# Reading a minibinder's interface with a Roadblock/LAMTOR2 domain

The starting design is an 85-residue minibinder that lies along an exposed strand of its target, a Roadblock/LAMTOR2 domain-containing protein. All structures and binding outcomes here are computed, not measured.

Target sequence: MDVSKTEGMVNRLREMQTASPEIEASAVVSVDGLIIASALPAEVEEDRVSAMSAAMLSLGDRIAMELGRGGLEQVYIRGDHGYVILSSIGEEAVLTALAREGAKLGLVFLEMRRAAKDLERILG

Starting binder: MVVVIVIGGKNPEILKKIRRAFERLAEITDDDEDKDFYRFLASLAEYKMKNPDKGAVFVVVEVDDDDDEEKAEIFREIARLSREL

Computed backbone of the complex, before any changes:
Amino acid sequence: MDVSKTEGMVNRLREMQTASPEIEASAVVSVDGLIIASALPAEVEEDRVSAMSAAMLSLGDRIAMELGRGGLEQVYIRGDHGYVILSSIGEEAVLTALAREGAKLGLVFLEMRRAAKDLERILG
Amino acid sequence: MVVVIVIGGKNPEILKKIRRAFERLAEITDDDEDKDFYRFLASLAEYKMKNPDKGAVFVVVEVDDDDDEEKAEIFREIARLSREL
Repeated sequence: MDVSKTEGMVNRLREMQTASPEIEASAVVSVDGLIIASALPAEVEEDRVSAMSAAMLSLGDRIAMELGRGGLEQVYIRGDHGYVILSSIGEEAVLTALAREGAKLGLVFLEMRRAAKDLERILG
Repeated sequence: MVVVIVIGGKNPEILKKIRRAFERLAEITDDDEDKDFYRFLASLAEYKMKNPDKGAVFVVVEVDDDDDEEKAEIFREIARLSREL
């Protein structure tokens, strides 16, 4: 991975979080579970986000395949303290975001789709 | 209860039923954040109706059965419908 591509992705993640302050953290994770880029606060462990994102992508694909619907576009997990949102980046990576409770999900949806398209272009 | 809802497939009649069911959930809940969430889920069903070639959207939510049996039954119906897509 070109270092300037990694920096471009980190900048795009930061732009997403600035545009949607409800997004508290985000990362780009390969389908193998490796973090490609991240904009995470220091208290969030990178390895935890990475492992969770890979597991959720795999689970989503399995469910979609069983129901005959094809691949995954997004996963929303609503918990007690907010949301974990996964959006596919092409076929090789996942955009994962941690959004606070009370987030305006319509706006988050739109921004994450825009970011995923931009990140796919950066990944090439 | 953990409910997994898959908004996918190509059957617009089932997607329309799912949208209406989320709209009903929004009508019967008092909590403003839950209303906004259910309205967002209805909009995802409509988005998929308008974008049949896009991939599936998965929603995983914990529903407290003790709070409202009507809400829980609507969630079970949505889960059943999503499996028929």

The binder's second strand pairs with the target's, with A56, F58 and V60 making backbone hydrogen bonds along the target stretch from G71 to R78. Beside it, the binder's second helix lays F37, F40, L44 and Y47 across a largely hydrophobic surface that includes target Y76, Y83, L105 and F109. At the edges, binder D34 and D36 form salt bridges with target R78 and K104.

Each variant is made from the running best, initially this design, and compared with it. Mutations always name binder residues.

## 1. E33R/F40L/V57Y

E33 sits near the like-charged target E101, F40 packs against target Y76, L105, G106 and F109, and V57 rests on target Q74 and Y76. Changing all three brings a large predicted loss.

No reliable pose emerges, so there are no new contacts to read. Shrinking F40 or crowding position 57 could be responsible, but the mutations cannot be separated.

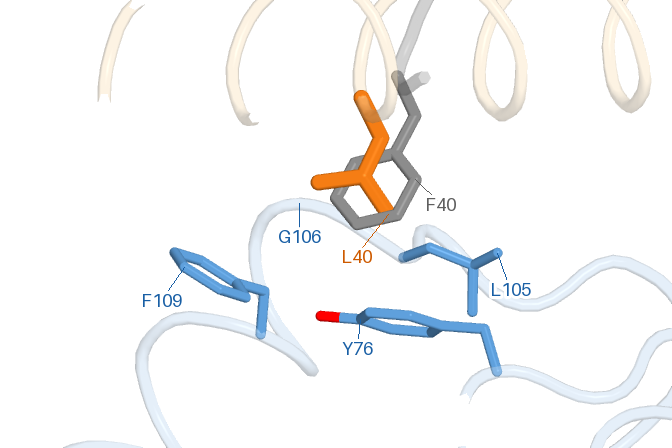
F40L with target Y76, L105, G106 and F109; in all close-ups the old side chain is gray, the new one orange and the target's residues blue. These views use one predicted model apiece and draw its polar contacts as dashes; the text goes by what most predictions agree on, which may be fewer bonds.

## 2. V57I

On the pairing strand, V57 touches target Q74 and Y76. Isoleucine gives a predicted gain and becomes part of the running best.

I57 keeps both neighbors and reaches target E73, as does binder K54, though a few contacts fade elsewhere. Isoleucine retains the branched shape that suits strands, and its extra carbon probably fills the space better.

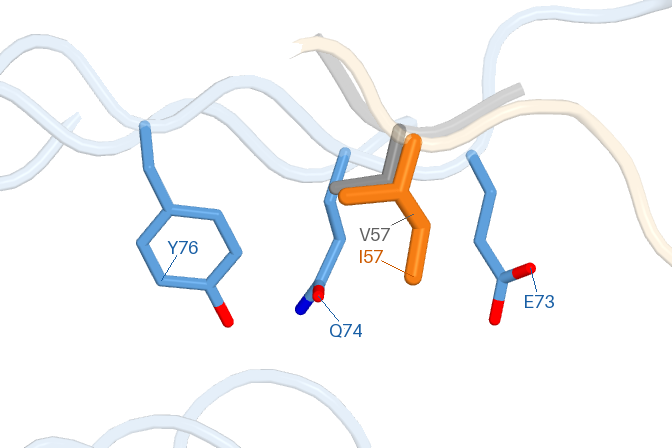
V57I with target E73, Q74 and Y76.

## 3. Y47E

Y47, on the second helix, hydrogen-bonds to target E73 and packs against E73 and F109. With glutamate here, the predicted loss is large.

E47 forms a salt bridge with target R113 but gives up the tyrosine's contacts. An exposed ion pair apparently cannot replace them, and the new negative charge may also sit poorly near target E73.

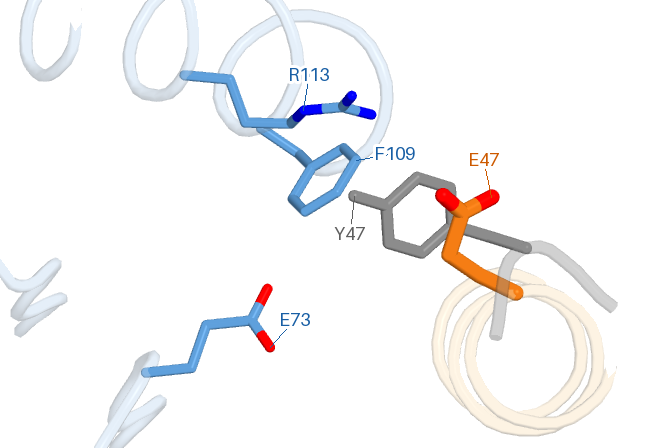
Y47E with target E73, F109 and R113.

## 4. I7L/V60I

I7, in the first strand, has no lasting target contact. V60 bonds to the backbone of target Y76 and R78 and packs on I77. The pair yields a predicted gain, and both mutations are carried forward.

L7 stays off the target and I60 has the same partners as valine, so the contacts do not explain the improvement. Subtler packing within the binder is one possibility.

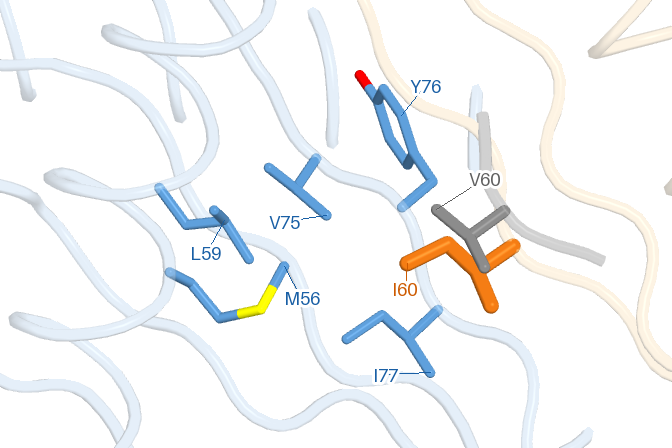
V60I with target M56, L59, V75, Y76 and I77.

## 5. F37A/Y47M

F37 nestles among target R78, Y83 and L105, while Y47 holds target E73 and F109. Replacing both rings leads to a large predicted loss.

The binder no longer has a dependable pose. Alanine probably leaves a hollow, and methionine lacks tyrosine's hydroxyl, but their shares of the damage are unknown.

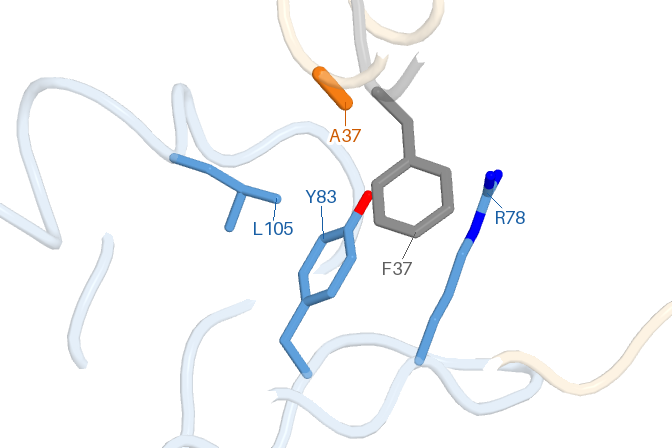
F37A with target R78, Y83 and L105.

## 6. G9K/F40Y

G9 is a loop residue with no regular target partner, whereas F40 lies against target Y76, L105, G106 and F109. The result is a predicted loss.

Y40 hydrogen-bonds to target Y76 and Y47 to target R113, but both Y40 and L44 lose target F109. The added hydroxyl may shift the helix off this hydrophobic patch. K9 finds no partner, though replacing glycine could strain its loop.

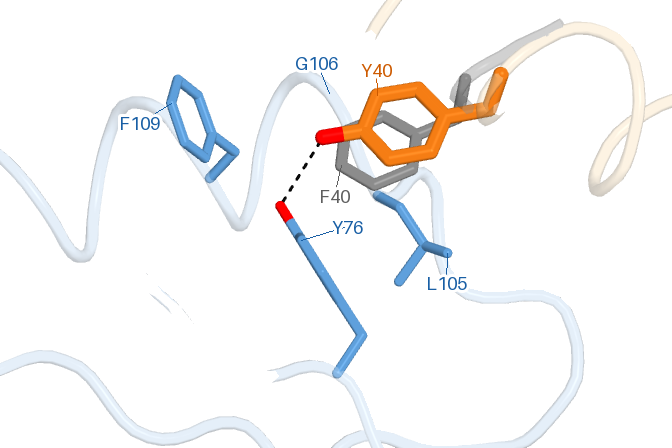
F40Y with target Y76, L105, G106 and F109.

## 7. L44A/L85F

L44 packs between target Y76 and F109, and L85, at the binder's end, makes no consistent contact. This variant also comes out as a predicted loss.

Neither new residue holds on to the target. The likelier cause is that alanine is too short to reach the aromatic rings, although L85F is not tested alone.

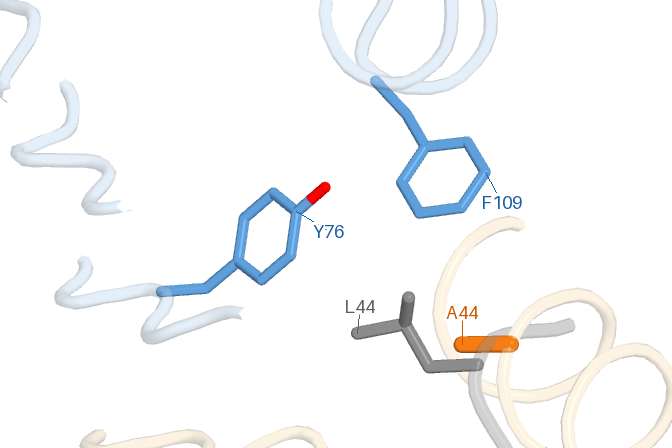
L44A with target Y76 and F109.

## 8. G9Y/L44I/G55Y

G9 has no stable contact, L44 meets target Y76 and F109, and G55, just before the pairing strand, grazes target G71 and E73. A large predicted loss follows.

Y9 reaches target R69 and G70, I44 keeps only F109, and Y55 merely skims the target. Binder A56 also loses its backbone bond to target Q74. Bulky rings in place of flexible glycines may distort the start of the pairing, though L44I could contribute.

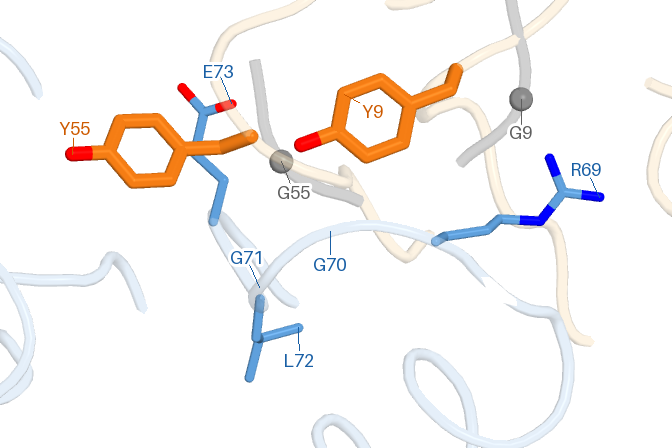
G55Y and G9Y with target R69, G70, G71, L72 and E73.

## 9. G8A/I60V

G8 sits in a loop without a steady partner. I60, which pairs with target Y76 and R78 and touches I77, returns to valine. Predicted binding is essentially unchanged, and the running best stays.

V60 keeps the same contacts, A8 makes none, and binder K48, K54 and I57 pick up target E73. Unless the two mutations offset each other, isoleucine at 60 is not essential.

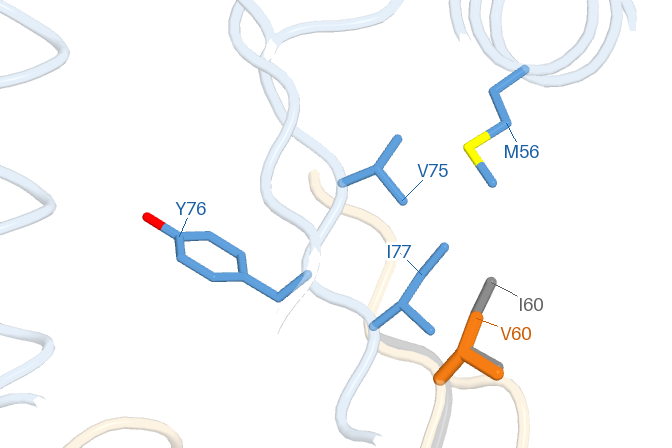
I60V with target M56, V75, Y76 and I77.

## 10. D36S/Y47H/F58L

In the running best, D36 only brushes target K104, and Y47 engages target E73 and F109. F58 packs on target L72 and V75 while bonding to the backbone of Q74 and Y76. The prediction holds about level, so none of these mutations is kept.

S36 drifts out of contact, but H47 preserves the hydrogen bond to target E73 and the packing on F109, and L58 keeps phenylalanine's partners. Histidine may succeed in standing in for tyrosine because it too offers a ring that can donate a hydrogen bond.

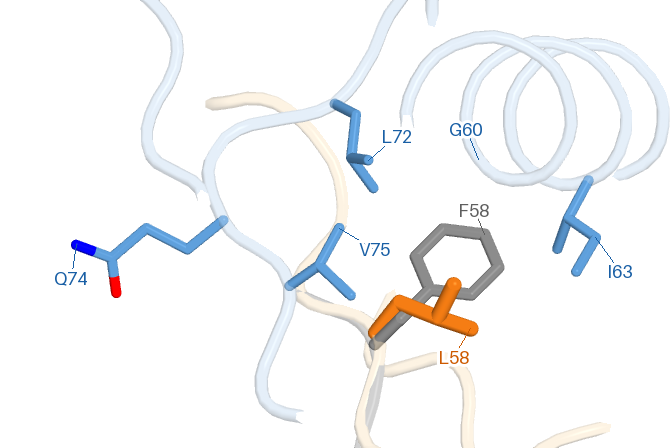
F58L with target G60, I63, L72, Q74 and V75.

## 11. V59I/I60F

V59 lightly touches target Y76, and I60 lies on target I77 within the strand pairing. Enlarging both makes no clear predicted difference, and neither is retained.

I59 remains marginal, while F60 extends to target M56 and V75 with its backbone bonds intact. There seems to be room for a ring, but no evident reward.

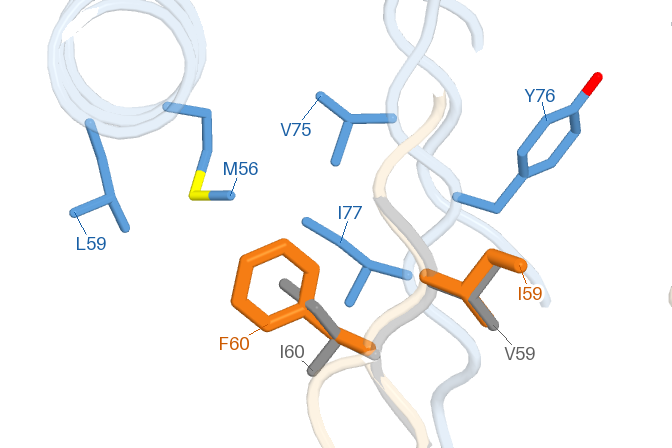
I60F and V59I with target M56, L59, V75, Y76 and I77.

## 12. K54A/F58V

K54 is a loop residue near the like-charged target R113, and F58 covers target L72 and V75. The variant is a predicted tie, leaving the running best in place.

A54 removes the positive charge and just grazes target E73. V58 trades target L72 for I63 and keeps V75 and the backbone pairing, suggesting that position 58 does not need an aromatic ring.

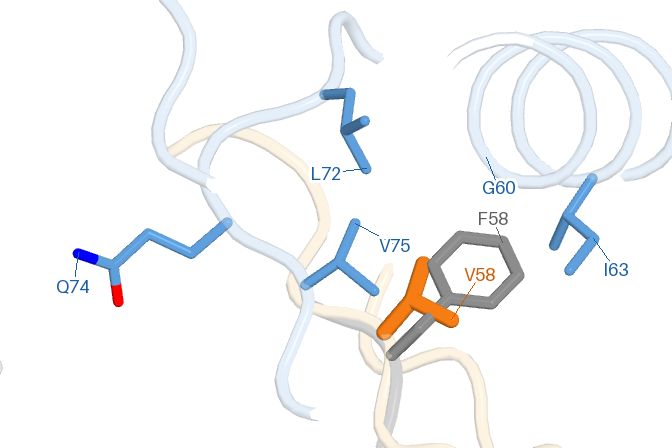
F58V with target G60, I63, L72, Q74 and V75.

## 13. V61Y/F75H

Neither V61, on the pairing strand, nor F75, in the third helix, has a persistent target contact in the running best. Together the mutations produce a predicted gain, and both are kept.

Y61 just reaches target R78, H75 stays off the target, and binder I57 touches target E73. A ring beside arginine can be favorable, but such light contact explains little, and H75 might act through the binder's fold.

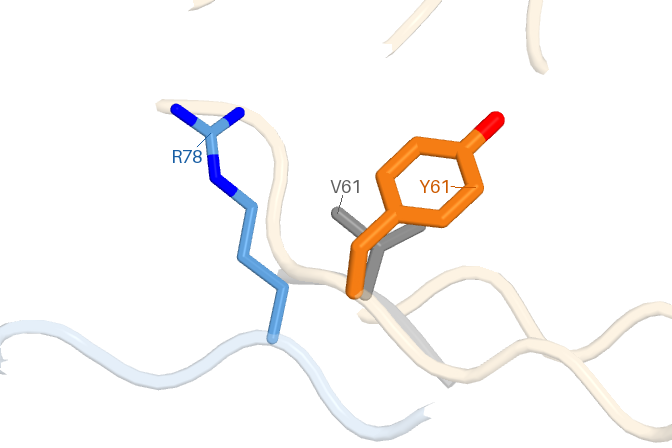
V61Y with target R78.

## 14. F37H

F37 packs against target R78, Y83 and L105. Histidine alone causes a large predicted loss.

H37 hydrogen-bonds to target Y76 and still touches R78, but abandons Y83 and L105. Binder D36 also loses a salt bridge to target K104, and L44 slips off Y76. This site appears to need a large nonpolar ring, which fits the earlier loss with alanine.

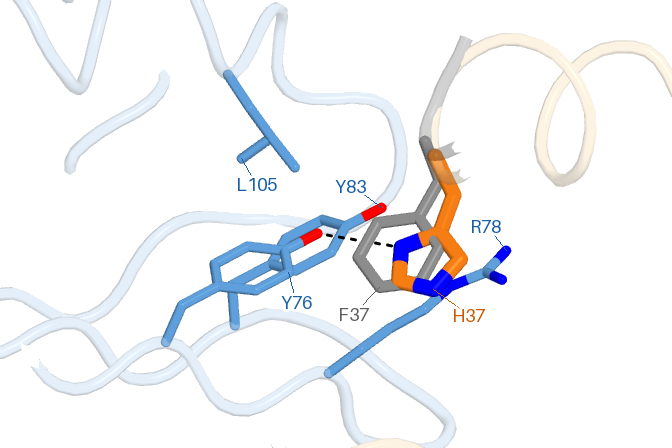
F37H with target Y76, R78, Y83 and L105.

## 15. E33P/V59I

E33, early in the second helix, lies close to the similarly charged target E101, while V59 skims target Y76. The outcome is a predicted loss.

P33 and I59 make only glancing contacts, with target R78 and Y76 respectively. Binder D36 loses its salt bridge to target K104, and V6 its backbone hydrogen bond to target R69. Since V59I was tolerated in variant 11, proline is the stronger suspect, perhaps because it reshapes the start of the helix.

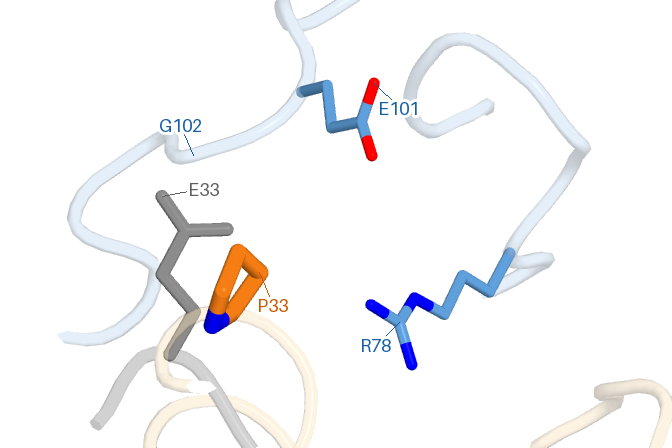
E33P with target R78, E101 and G102.

## 16. K48H/F58I/S82N

In the running best, helical K48 forms a salt bridge with target E73, and F58 packs on target G60, I63, L72 and V75. S82, in the third helix, has a backbone hydrogen bond with target R69. The combination delivers a predicted gain and becomes the running best.

H48 drops the salt bridge, while I58 and N82 keep their predecessors' partners. Binder V6 now packs on target L67 and R69, and G55 gains a backbone hydrogen bond to target E73, although L44 loses Y76 and I57 loses E73. Strand-friendly isoleucine may help seat the pairing, but no single mutation can be credited.

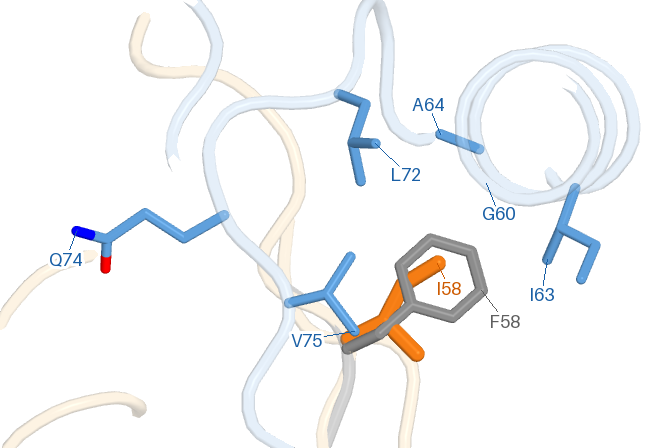
F58I with target G60, I63, A64, L72, Q74 and V75.

## What this target wants

The best design overall is variant 16, carrying I7L/K48H/V57I/F58I/V60I/V61Y/F75H/S82N. It shows a large predicted gain over the start and a confidently modelled interface.

Final binder: MVVVIVLGGKNPEILKKIRRAFERLAEITDDDEDKDFYRFLASLAEYHMKNPDKGAIIVIYEVDDDDDEEKAEIHREIARLNREL

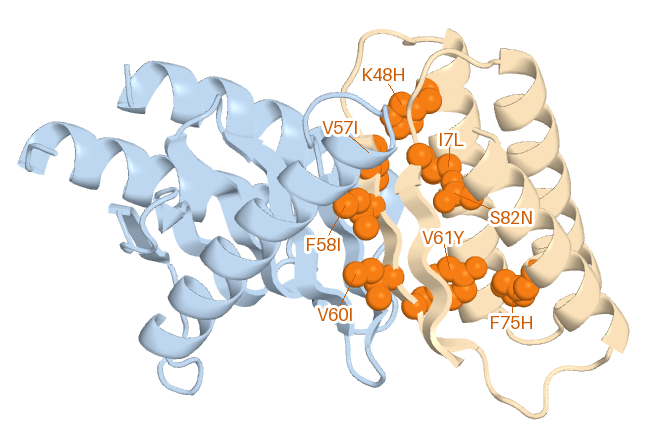
The whole final complex, with the target pale blue, the binder pale orange and the side chains that differ from the start as orange spheres.

The predictions favor intact backbone pairing from binder A56 to I60, dressed with hydrophobic side chains. Isoleucine at 57, over target Q74 and Y76, is the only improvement traced to a single mutation. Positions 58 and 60 accept several nonpolar sizes, with isoleucine at both in the best design. Tyrosine at 61, against target R78, is promising but never isolated.

On the helix, the predictions favor phenylalanine at 37 for target Y83 and L105, phenylalanine at 40 for L105 and F109, and leucine at 44 for F109. The evidence for 40 and 44 comes from combined mutations. Position 47 suits a ring that can hydrogen-bond to target E73 while covering F109, either tyrosine or apparently histidine.

Avoid trading this packing for a new hydrogen bond or salt bridge, which accompanies predicted losses at 37, 40 and 47. Be wary, too, of proline at 33 and of bulky replacements for the loop glycines at 9 and 55.